Side-chain substitutions in a minibinder designed against a phage winged helix-turn-helix domain

The starting design was a 64-residue minibinder that laid its second and third helices against a winged helix-turn-helix DNA-binding domain protein from an unclassified member of the Caudoviricetes. All structures and outcomes described here were computed, with the effect of each sequence change judged from a predicted complex and never measured.

Target sequence: MTKGDIIISFFIEHEGIEVEMSEVVSGTGLQPQQIATTIWWLNSTGKINGLVRLRKGVYCFKPKFDIKKHRSHAEIAYEALNEHGKLNPEQLAEIIDVPVSYVYQVIKLVKQKYPVKIKRQVTYEIDV

Starting binder sequence: SVDFDRVKRRITRRAGDPEVGRRARQAFNIVKNDLAAEGPDEREIDRTIDAYIDYARFTIAEEN

Here is the predicted structure of the unmutated complex.
């Protein structure tokens, strides 16, 4: 029985429940790094749908979860840029749920498939 | 079967950055036997390599 099988079985039994990493550890007997890396792999290769990382160390499985939440960051970013036309790095980071410092890597991945214009500007405002 | 050493060399080359490469190889080591058990073709191996390079970059960003 693979680590992927163990994790999938655990989350099927906990469908709809927000589960913290410590609970996944207790239920699977796997270490946190094994869980995180295996979930990343399952999602990235499409072996599971609906197992989403809601935030650091918190997961939830719903078979009908919004597909955007378990798609790649680049796919979510492309759809966000397509919908909103123009986004700054902070807005994009919030939409795709990544640290702002990771955004330019996501844009690099988007540019591999789609044209992206990058506009750099400086803005100042008075803190009122 | 899957040649783990060859995959790790491809990870190192494609990652470029030594820290990204190190983290990606570590993550691959965790999943490698599960991957091998599925009998993957070269396309799935390439997707797995890219997935773990991206994972490594994400975890570095999340720590900073």
């Amino acid at each position: 029985m693979t680590k992927g099988d163990i994790i999938i079985s655990f989350f099927i039994e906990h469908e709809g429940i927000e589960v913290e990493m410590s609970e996944v550890v207790s239920g699977t007997g796997l270490q946190p790094q094994q869980i995180a890396t295996t979930i990343w792999w399952l999602n990235s290769t499409g072996k599971i749908n609906g197992l989403v990382r809601l935030r650091k160390g918190v997961y939830c499985f719903k078979p009908k979860f919004d597909i955007k939440k378990h798609r790649s960051h680049a796919e979510i970013a492309y759809e966000a840029l397509n919908e909103h036309g123009k986004l700054n790095p902070e807005q994009l980071a919030e939409i795709i749920d990544v640290p702002v410092s990771y955004v330019y890597q996501v844009i690099k991945l988007v540019k591999q498939k789609y044209p992206v214009k990058i506009k750099r500007q400086v803005t100042y405002e008075i803190d009122v | 079967s899957v040649d783990f050493d060859r995959v790790k060399r491809r990870i190192t080359r494609r990652a470029g950055d030594p820290e990204v490469g190190r983290r990606a190889r570590q993550a691959f080591n965790i999943v490698k036997n599960d991957l091998a058990a599925e009998g993957p073709d070269e396309r799935e191996i390439d997707r797995t390599i890219d997935a773990y390079i991206d994972y490594a970059r994400f975890t570095i960003a999340e720590e900073n």

On the binder's second helix, Ile30, Val31 and Leu35 lay against the target helix bearing Thr37, Trp40 and Trp41, while Asp34 engaged the target's N-terminal end. From the third helix, binder Thr48, Ala51, Tyr52, Tyr55 and Phe58 met that same target helix. Binder Glu38 and Glu44 formed salt bridges with target Lys47, and binder Glu62 with target Arg53. Each round began from the best design so far and was compared with it.

Round 1 changed binder Asp34 to Val and Tyr55 to Phe, and the variant was predicted to bind far worse. Asp34 had formed a salt bridge with target Lys3 and hydrogen bonds to the backbone of Lys3 and Gly4. Valine, with no carboxylate, bonded there only through its own backbone, and the binder shifted. Phe55 kept the tyrosine's contacts with target Thr37 and Trp40, making position 34 the likelier cause.

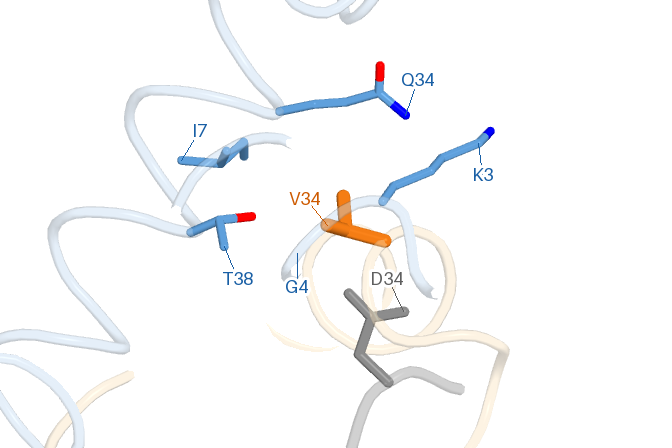
Asp34 to Val near target Lys3, Gly4, Gln34 and Thr38, with the old binder superposed on the new pose, the old side chain gray, the new one orange and target residues blue. These views use one predicted model apiece and draw its polar contacts as dashes; only those that persist from model to model count as bonds in the text.

In round 2, binder Glu38 to Tyr and Glu62 to Gln together ranked far lower. Tyr38 still lay against target Trp41 and Lys47 but could not pair with the lysine's charge. Gln62, near the end of the third helix, gave up the salt bridge to target Arg53 and rested on Pro99, and binder Phe58 also left Arg53. Either lost charge pair could have contributed.

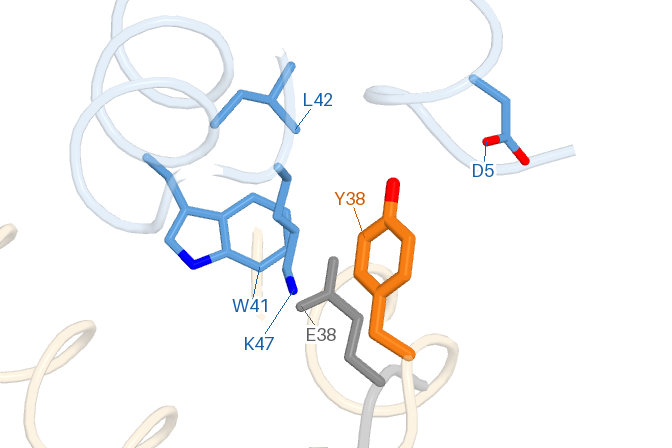
Glu38 to Tyr beside target Asp5, Trp41 and Lys47.

Round 3 combined binder Asn33 to Thr with Arg43 to Ala. The result was predicted to bind better and became the best design so far. Neither original residue had made a lasting target contact. Thr33, on the second helix, only grazed target Lys3, and Ala43, on the third, stayed clear, so the contacts did not explain the gain.

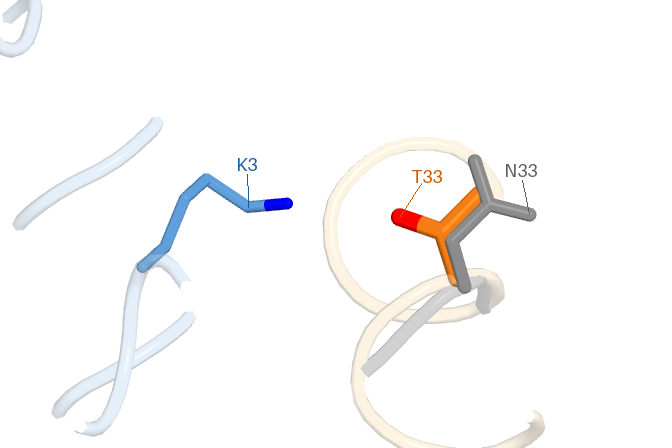
Asn33 to Thr beside target Lys3.

Binder Ala37 to Lys and Gly39 to Glu, tested in round 4, ranked lower. Lysine leaned on target Thr2, which alanine had only brushed, while Glu39, in the loop between the two binding helices, found no consistent partner. A positive charge near target Lys3 may have been unfavorable, although no such repulsion was evident in the contacts.

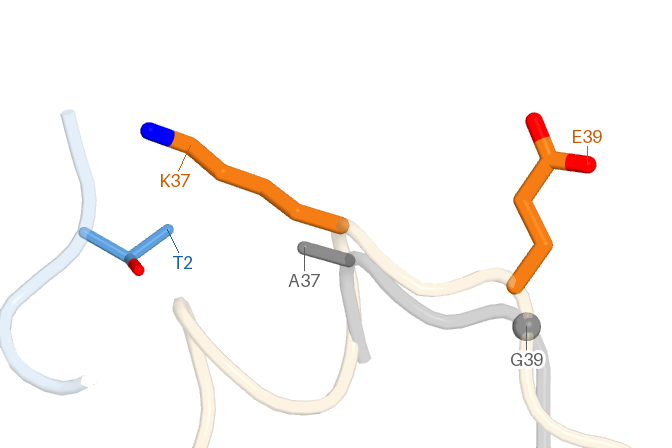
Ala37 to Lys and Gly39 to Glu, shown with target Thr2.

Round 5 paired binder Gly39 to Glu with Tyr52 to Ser and ranked far higher, so both substitutions were carried forward. Tyr52 had lain against target Thr37 and Trp41 and hydrogen-bonded to the Thr37 backbone, whereas serine made no persistent contact. Binder Val31 now reached Thr37, and Ala27 left it. Glu39 lightly touched target Lys119 and Arg120, and in this design binder Glu38 and Glu44 both paired with Arg120 as well as Lys47. Removing the bulky ring may have let the helices settle differently, with the acidic loop suiting the basic patch nearby. Serine was never tested alone, so the credit could not be divided.

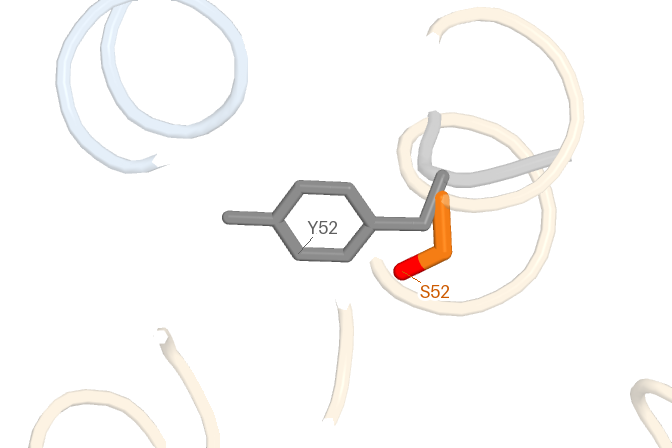
Tyr52 to Ser, with the old binder superposed on the new pose and no target residue near enough to draw.

With binder Glu38 to Tyr and Thr48 to Ile, round 6 was predicted to bind far worse. Tyr38 exchanged the salt bridges to target Lys47 and Arg120, and a hydrogen bond to Tyr104, for packing against Trp41 and Lys47. On the third helix, Ile48 touched target Trp41 and Thr45 but lacked the hydroxyl with which threonine had bonded to Trp41. Added nonpolar contact apparently did not make up for the combined polar losses.

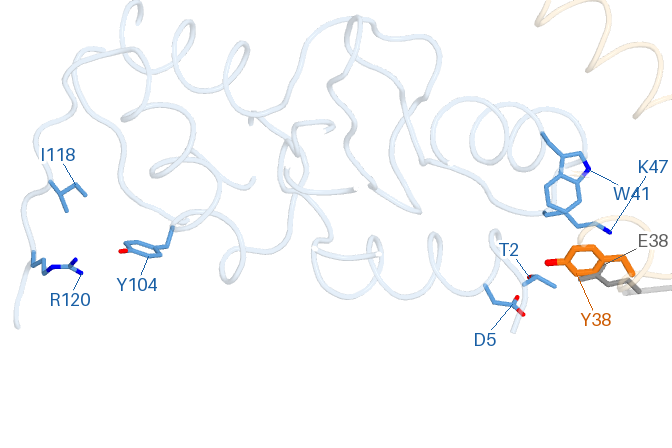
Glu38 to Tyr among target Trp41, Lys47, Tyr104 and Arg120.

Round 7 introduced binder Glu38 to Leu and Phe58 to Glu, which ranked lower. Leu38 rested on target Trp41 and Lys47 in place of the glutamate's salt bridges. Phe58 had spanned target Trp40 and Arg53, but Glu58 touched only Trp40 and formed no salt bridge with the arginine. A carboxylate was plausibly a poor partner for the tryptophan ring.

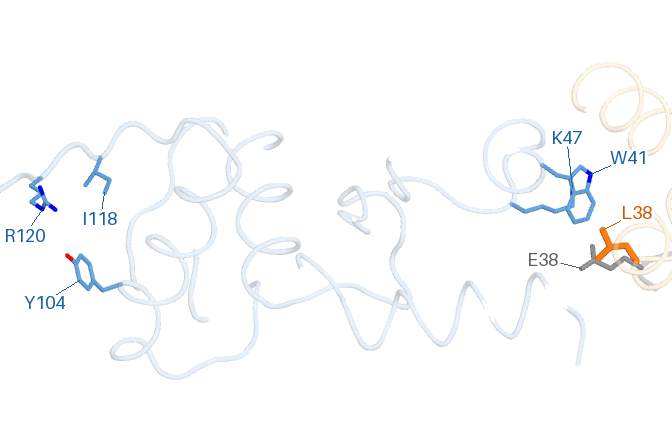
Glu38 to Leu among target Trp41, Lys47, Tyr104 and Arg120.

In round 8, binder Glu38 to Tyr and Glu44 to Ile left the ranking about the same, and the best design so far was retained. Both residues lost their salt bridges to target Lys47 and Arg120. Tyr38 lay on target Trp41 and Lys47 and hydrogen-bonded to Asp5, while Ile44 just reached Thr45. These charge pairs thus appeared replaceable, which cast more suspicion on the accompanying substitutions at positions 62 and 48 in rounds 2 and 6.

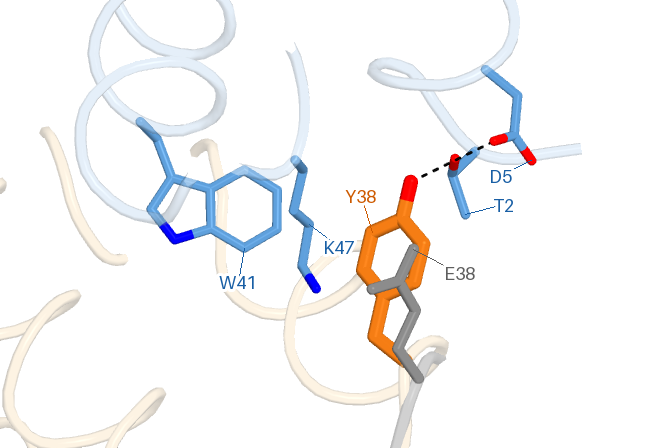
Glu38 to Tyr near target Asp5, Trp41 and Lys47, with the old binder superposed on the new pose.

Round 9, binder Glu44 to Leu with Phe58 to Tyr, was also predicted to bind about as well and was not adopted. Leu44 traded its salt bridges for packing on target Thr45 and Lys47, and binder Glu38 lost Tyr104 and Arg120. Tyr58 kept a ring against target Trp40 and hydrogen-bonded to Arg53, seemingly preserving the phenylalanine's role.

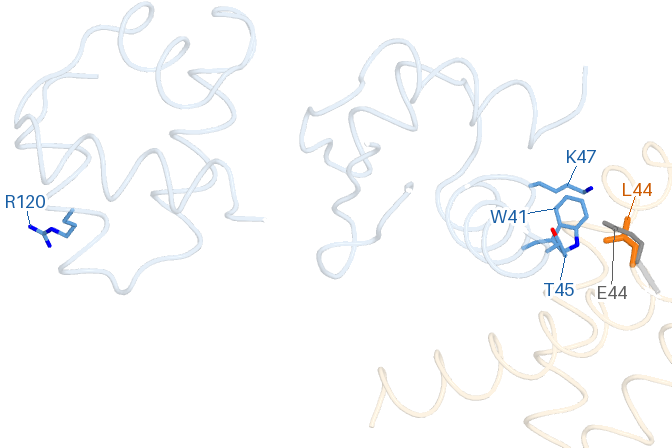
Glu44 to Leu among target Trp41, Thr45, Lys47 and Arg120.

Binder Val31 to Ile and Glu38 to Leu made no clear difference to the ranking in round 10 and were not kept. The larger Ile31 added target Thr38 to valine's contacts with Thr37 and Trp41, and Leu38 again replaced salt bridges with packing. Unless Ile31 masked a loss, this suggested that Glu58 had been the main liability in round 7.

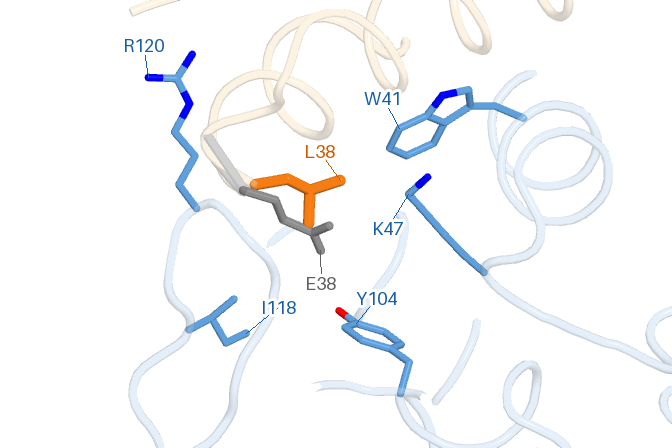
Glu38 to Leu beside target Trp41, Lys47, Tyr104 and Arg120.

Round 11 changed binder Asp34 to Tyr and Ala51 to Ile, and predicted binding was far worse. Tyr34 lay on target Thr2 and Trp41 without the aspartate's hydrogen bonds or its salt bridge to Lys3. Ile51 kept the backbone hydrogen bond to target Trp40 and added contacts with Trp41 and Ser44. The binder moved, and its Ile30 lost a backbone hydrogen bond to Lys3. As in round 1, the shift probably reflected the missing carboxylate, though bulk at position 51 may have contributed.

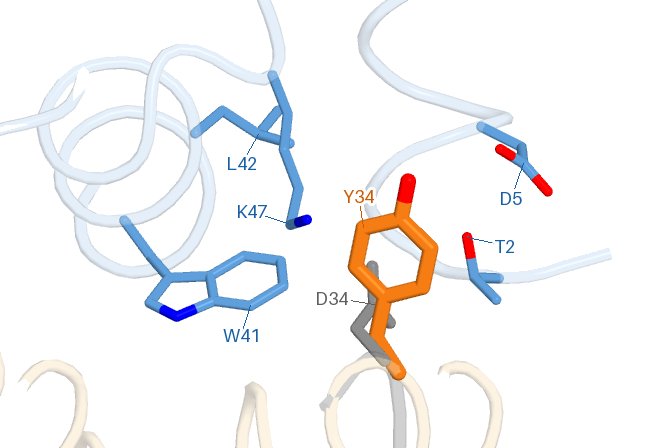
Asp34 to Tyr near target Thr2, Asp5 and Trp41, with the old binder superposed on the new pose.

In round 12, binder Glu44 to Leu and Phe58 to Leu ranked about level with the best design so far, which stayed in place. Leu44 again met target Thr45 and Lys47 in place of the salt bridges. Leu58 lost target Arg53 but still covered Trp40, suggesting that a nonpolar side chain sufficed there without being aromatic.

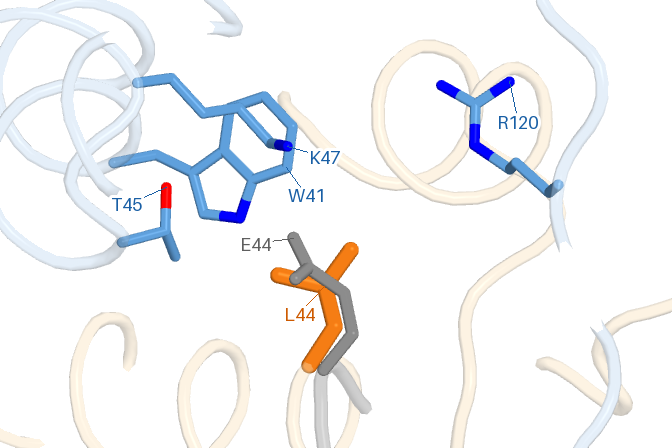
Glu44 to Leu beside target Trp41, Thr45, Lys47 and Arg120.

Round 13 made binder Thr33 to Ser and Tyr55 to Asn, with little change in predicted binding, and neither was carried forward. Ser33 hydrogen-bonded to target Lys3, which threonine had only grazed. Asn55 kept target Trp40 but lost Ala36 and Thr37. Binder Phe58 gained target Val98, Pro99 and Tyr102, while Glu38 lost Tyr104 and Arg120, so gains and losses may have cancelled.

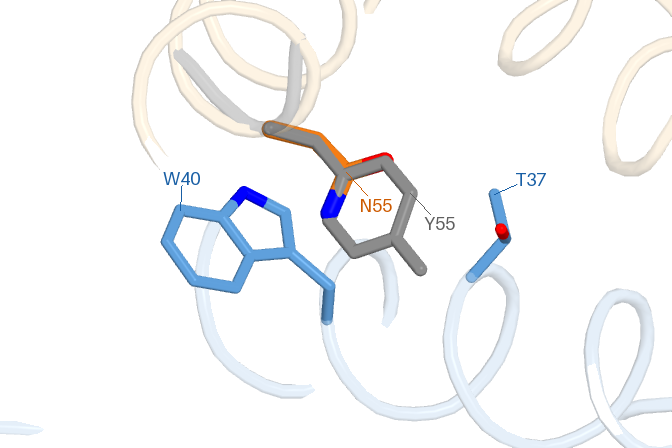
Tyr55 to Asn near target Thr37 and Trp40, with the old binder superposed on the new pose.

Binder Tyr55 to Val and Glu62 to Gln ranked lower in round 14. Valine, like asparagine, reached only target Trp40. Gln62 lost the salt bridge to target Arg53 and found no replacement, and binder Glu38 came near the like-charged target Asp5. Because a smaller residue at position 55 had been tolerated and both Gln62 variants ranked lower, the lost salt bridge was the likelier explanation.

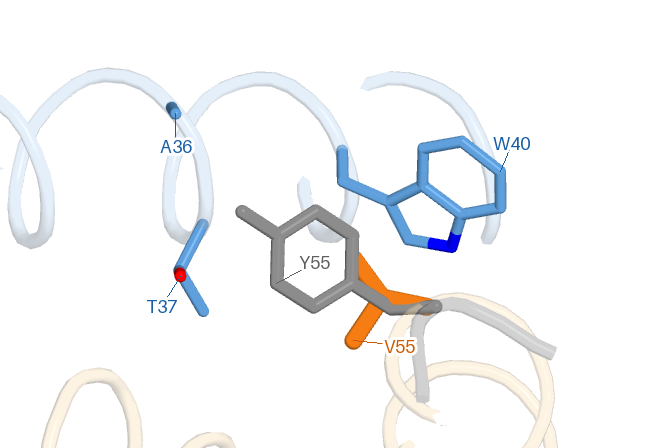
Tyr55 to Val beside target Ala36, Thr37 and Trp40.

Round 15 combined binder Ile30 to Thr with Phe58 to Asp and was predicted to bind far worse. The smaller, polar Thr30 kept the backbone hydrogen bond to target Lys3 and touched Gln34 and Thr37, but lost Gln33. Asp58 left target Arg53 and scarcely reached Trp40, and binder Ala51 lost its hydrogen bond to that tryptophan. Weakened nonpolar packing on both helices probably accounted for the drop.

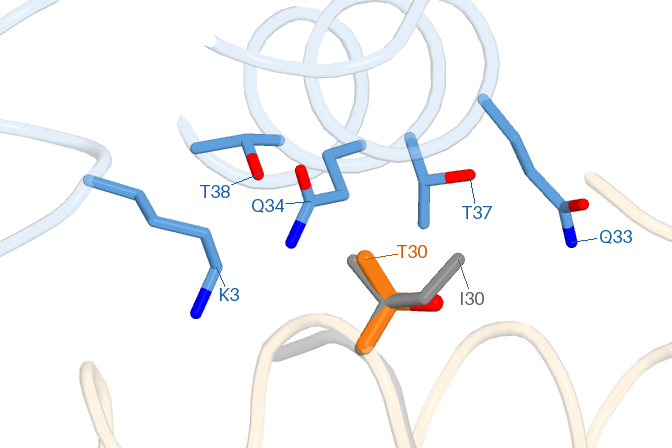
Ile30 to Thr among target Lys3, Gln33, Gln34 and Thr37.

In round 16, binder Asp34 to Glu and Glu38 to Gln ranked lower. Glu34 preserved the salt bridge and the hydrogen bonds to the backbone of target Lys3 and Gly4, but lost the hydrogen bond to Thr2. Gln38 hydrogen-bonded to target Lys47 and no longer reached Tyr104 or Arg120. Binder Val31 also left target Thr37. Since uncharged residues at position 38 had sometimes been tolerated, the longer side chain at 34 may have fitted less well.

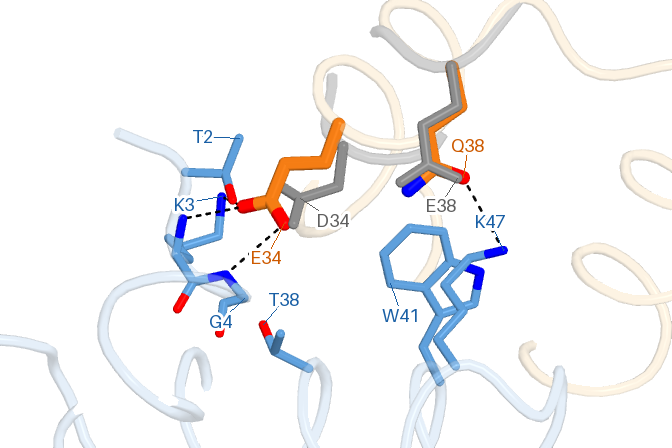
Asp34 to Glu and Glu38 to Gln near target Thr2, Lys3, Gly4 and Lys47, with the old binder superposed on the new pose.

Round 17 tested binder Asp34 to Tyr and Glu44 to Trp, which ranked far lower. Tyr34 lost the salt bridge to target Lys3 and reached toward Leu30 and Gln34, hydrogen-bonding to the latter. Trp44 gave up its salt bridges and lay on target Trp41. The binder shifted again, as in every variant lacking a carboxylate at position 34, although the bulky tryptophan may have shared responsibility.

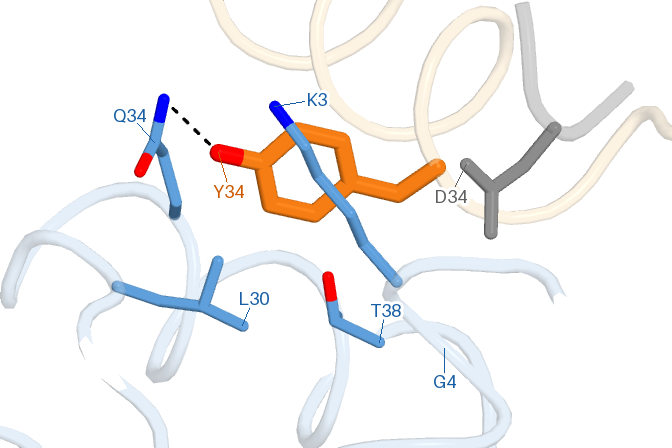
Asp34 to Tyr near target Lys3, Gly4, Leu30 and Gln34, with the old binder superposed on the new pose.

The best design overall came from round 5 and carried Asn33 to Thr, Gly39 to Glu, Arg43 to Ala and Tyr52 to Ser. It ranked far higher than the starting design, and its interface was predicted with confidence.

Final binder sequence: SVDFDRVKRRITRRAGDPEVGRRARQAFNIVKTDLAAEEPDEAEIDRTIDASIDYARFTIAEEN

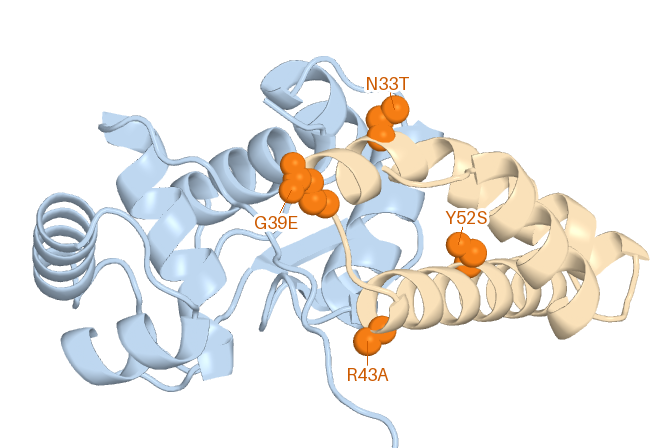
The final complex, with the target pale blue, the binder pale orange and side chains that differ from the start shown as orange spheres.

Because substitutions came in pairs, preferences at single positions remained inferences. The predictions most consistently favored aspartate at binder position 34, a short carboxylate meeting target Thr2, Lys3 and Gly4. Along the target helix bearing Thr37, Trp40 and Trp41, they favored nonpolar residues at binder positions 30 and 31, the hydrogen-bonding Thr48, and Phe, Tyr or Leu at 58, with Glu62 pairing with target Arg53 beyond. Small Ser52 was favored together with Glu39 in the loop. Glutamates at binder positions 38 and 44 complemented target Lys47 and Arg120 but could be replaced in some combinations, as could Tyr55. The predictions argued against replacing Asp34, placing an acid at 58 or removing the charge at 62, and gave no support to added bulk at 48 or 51.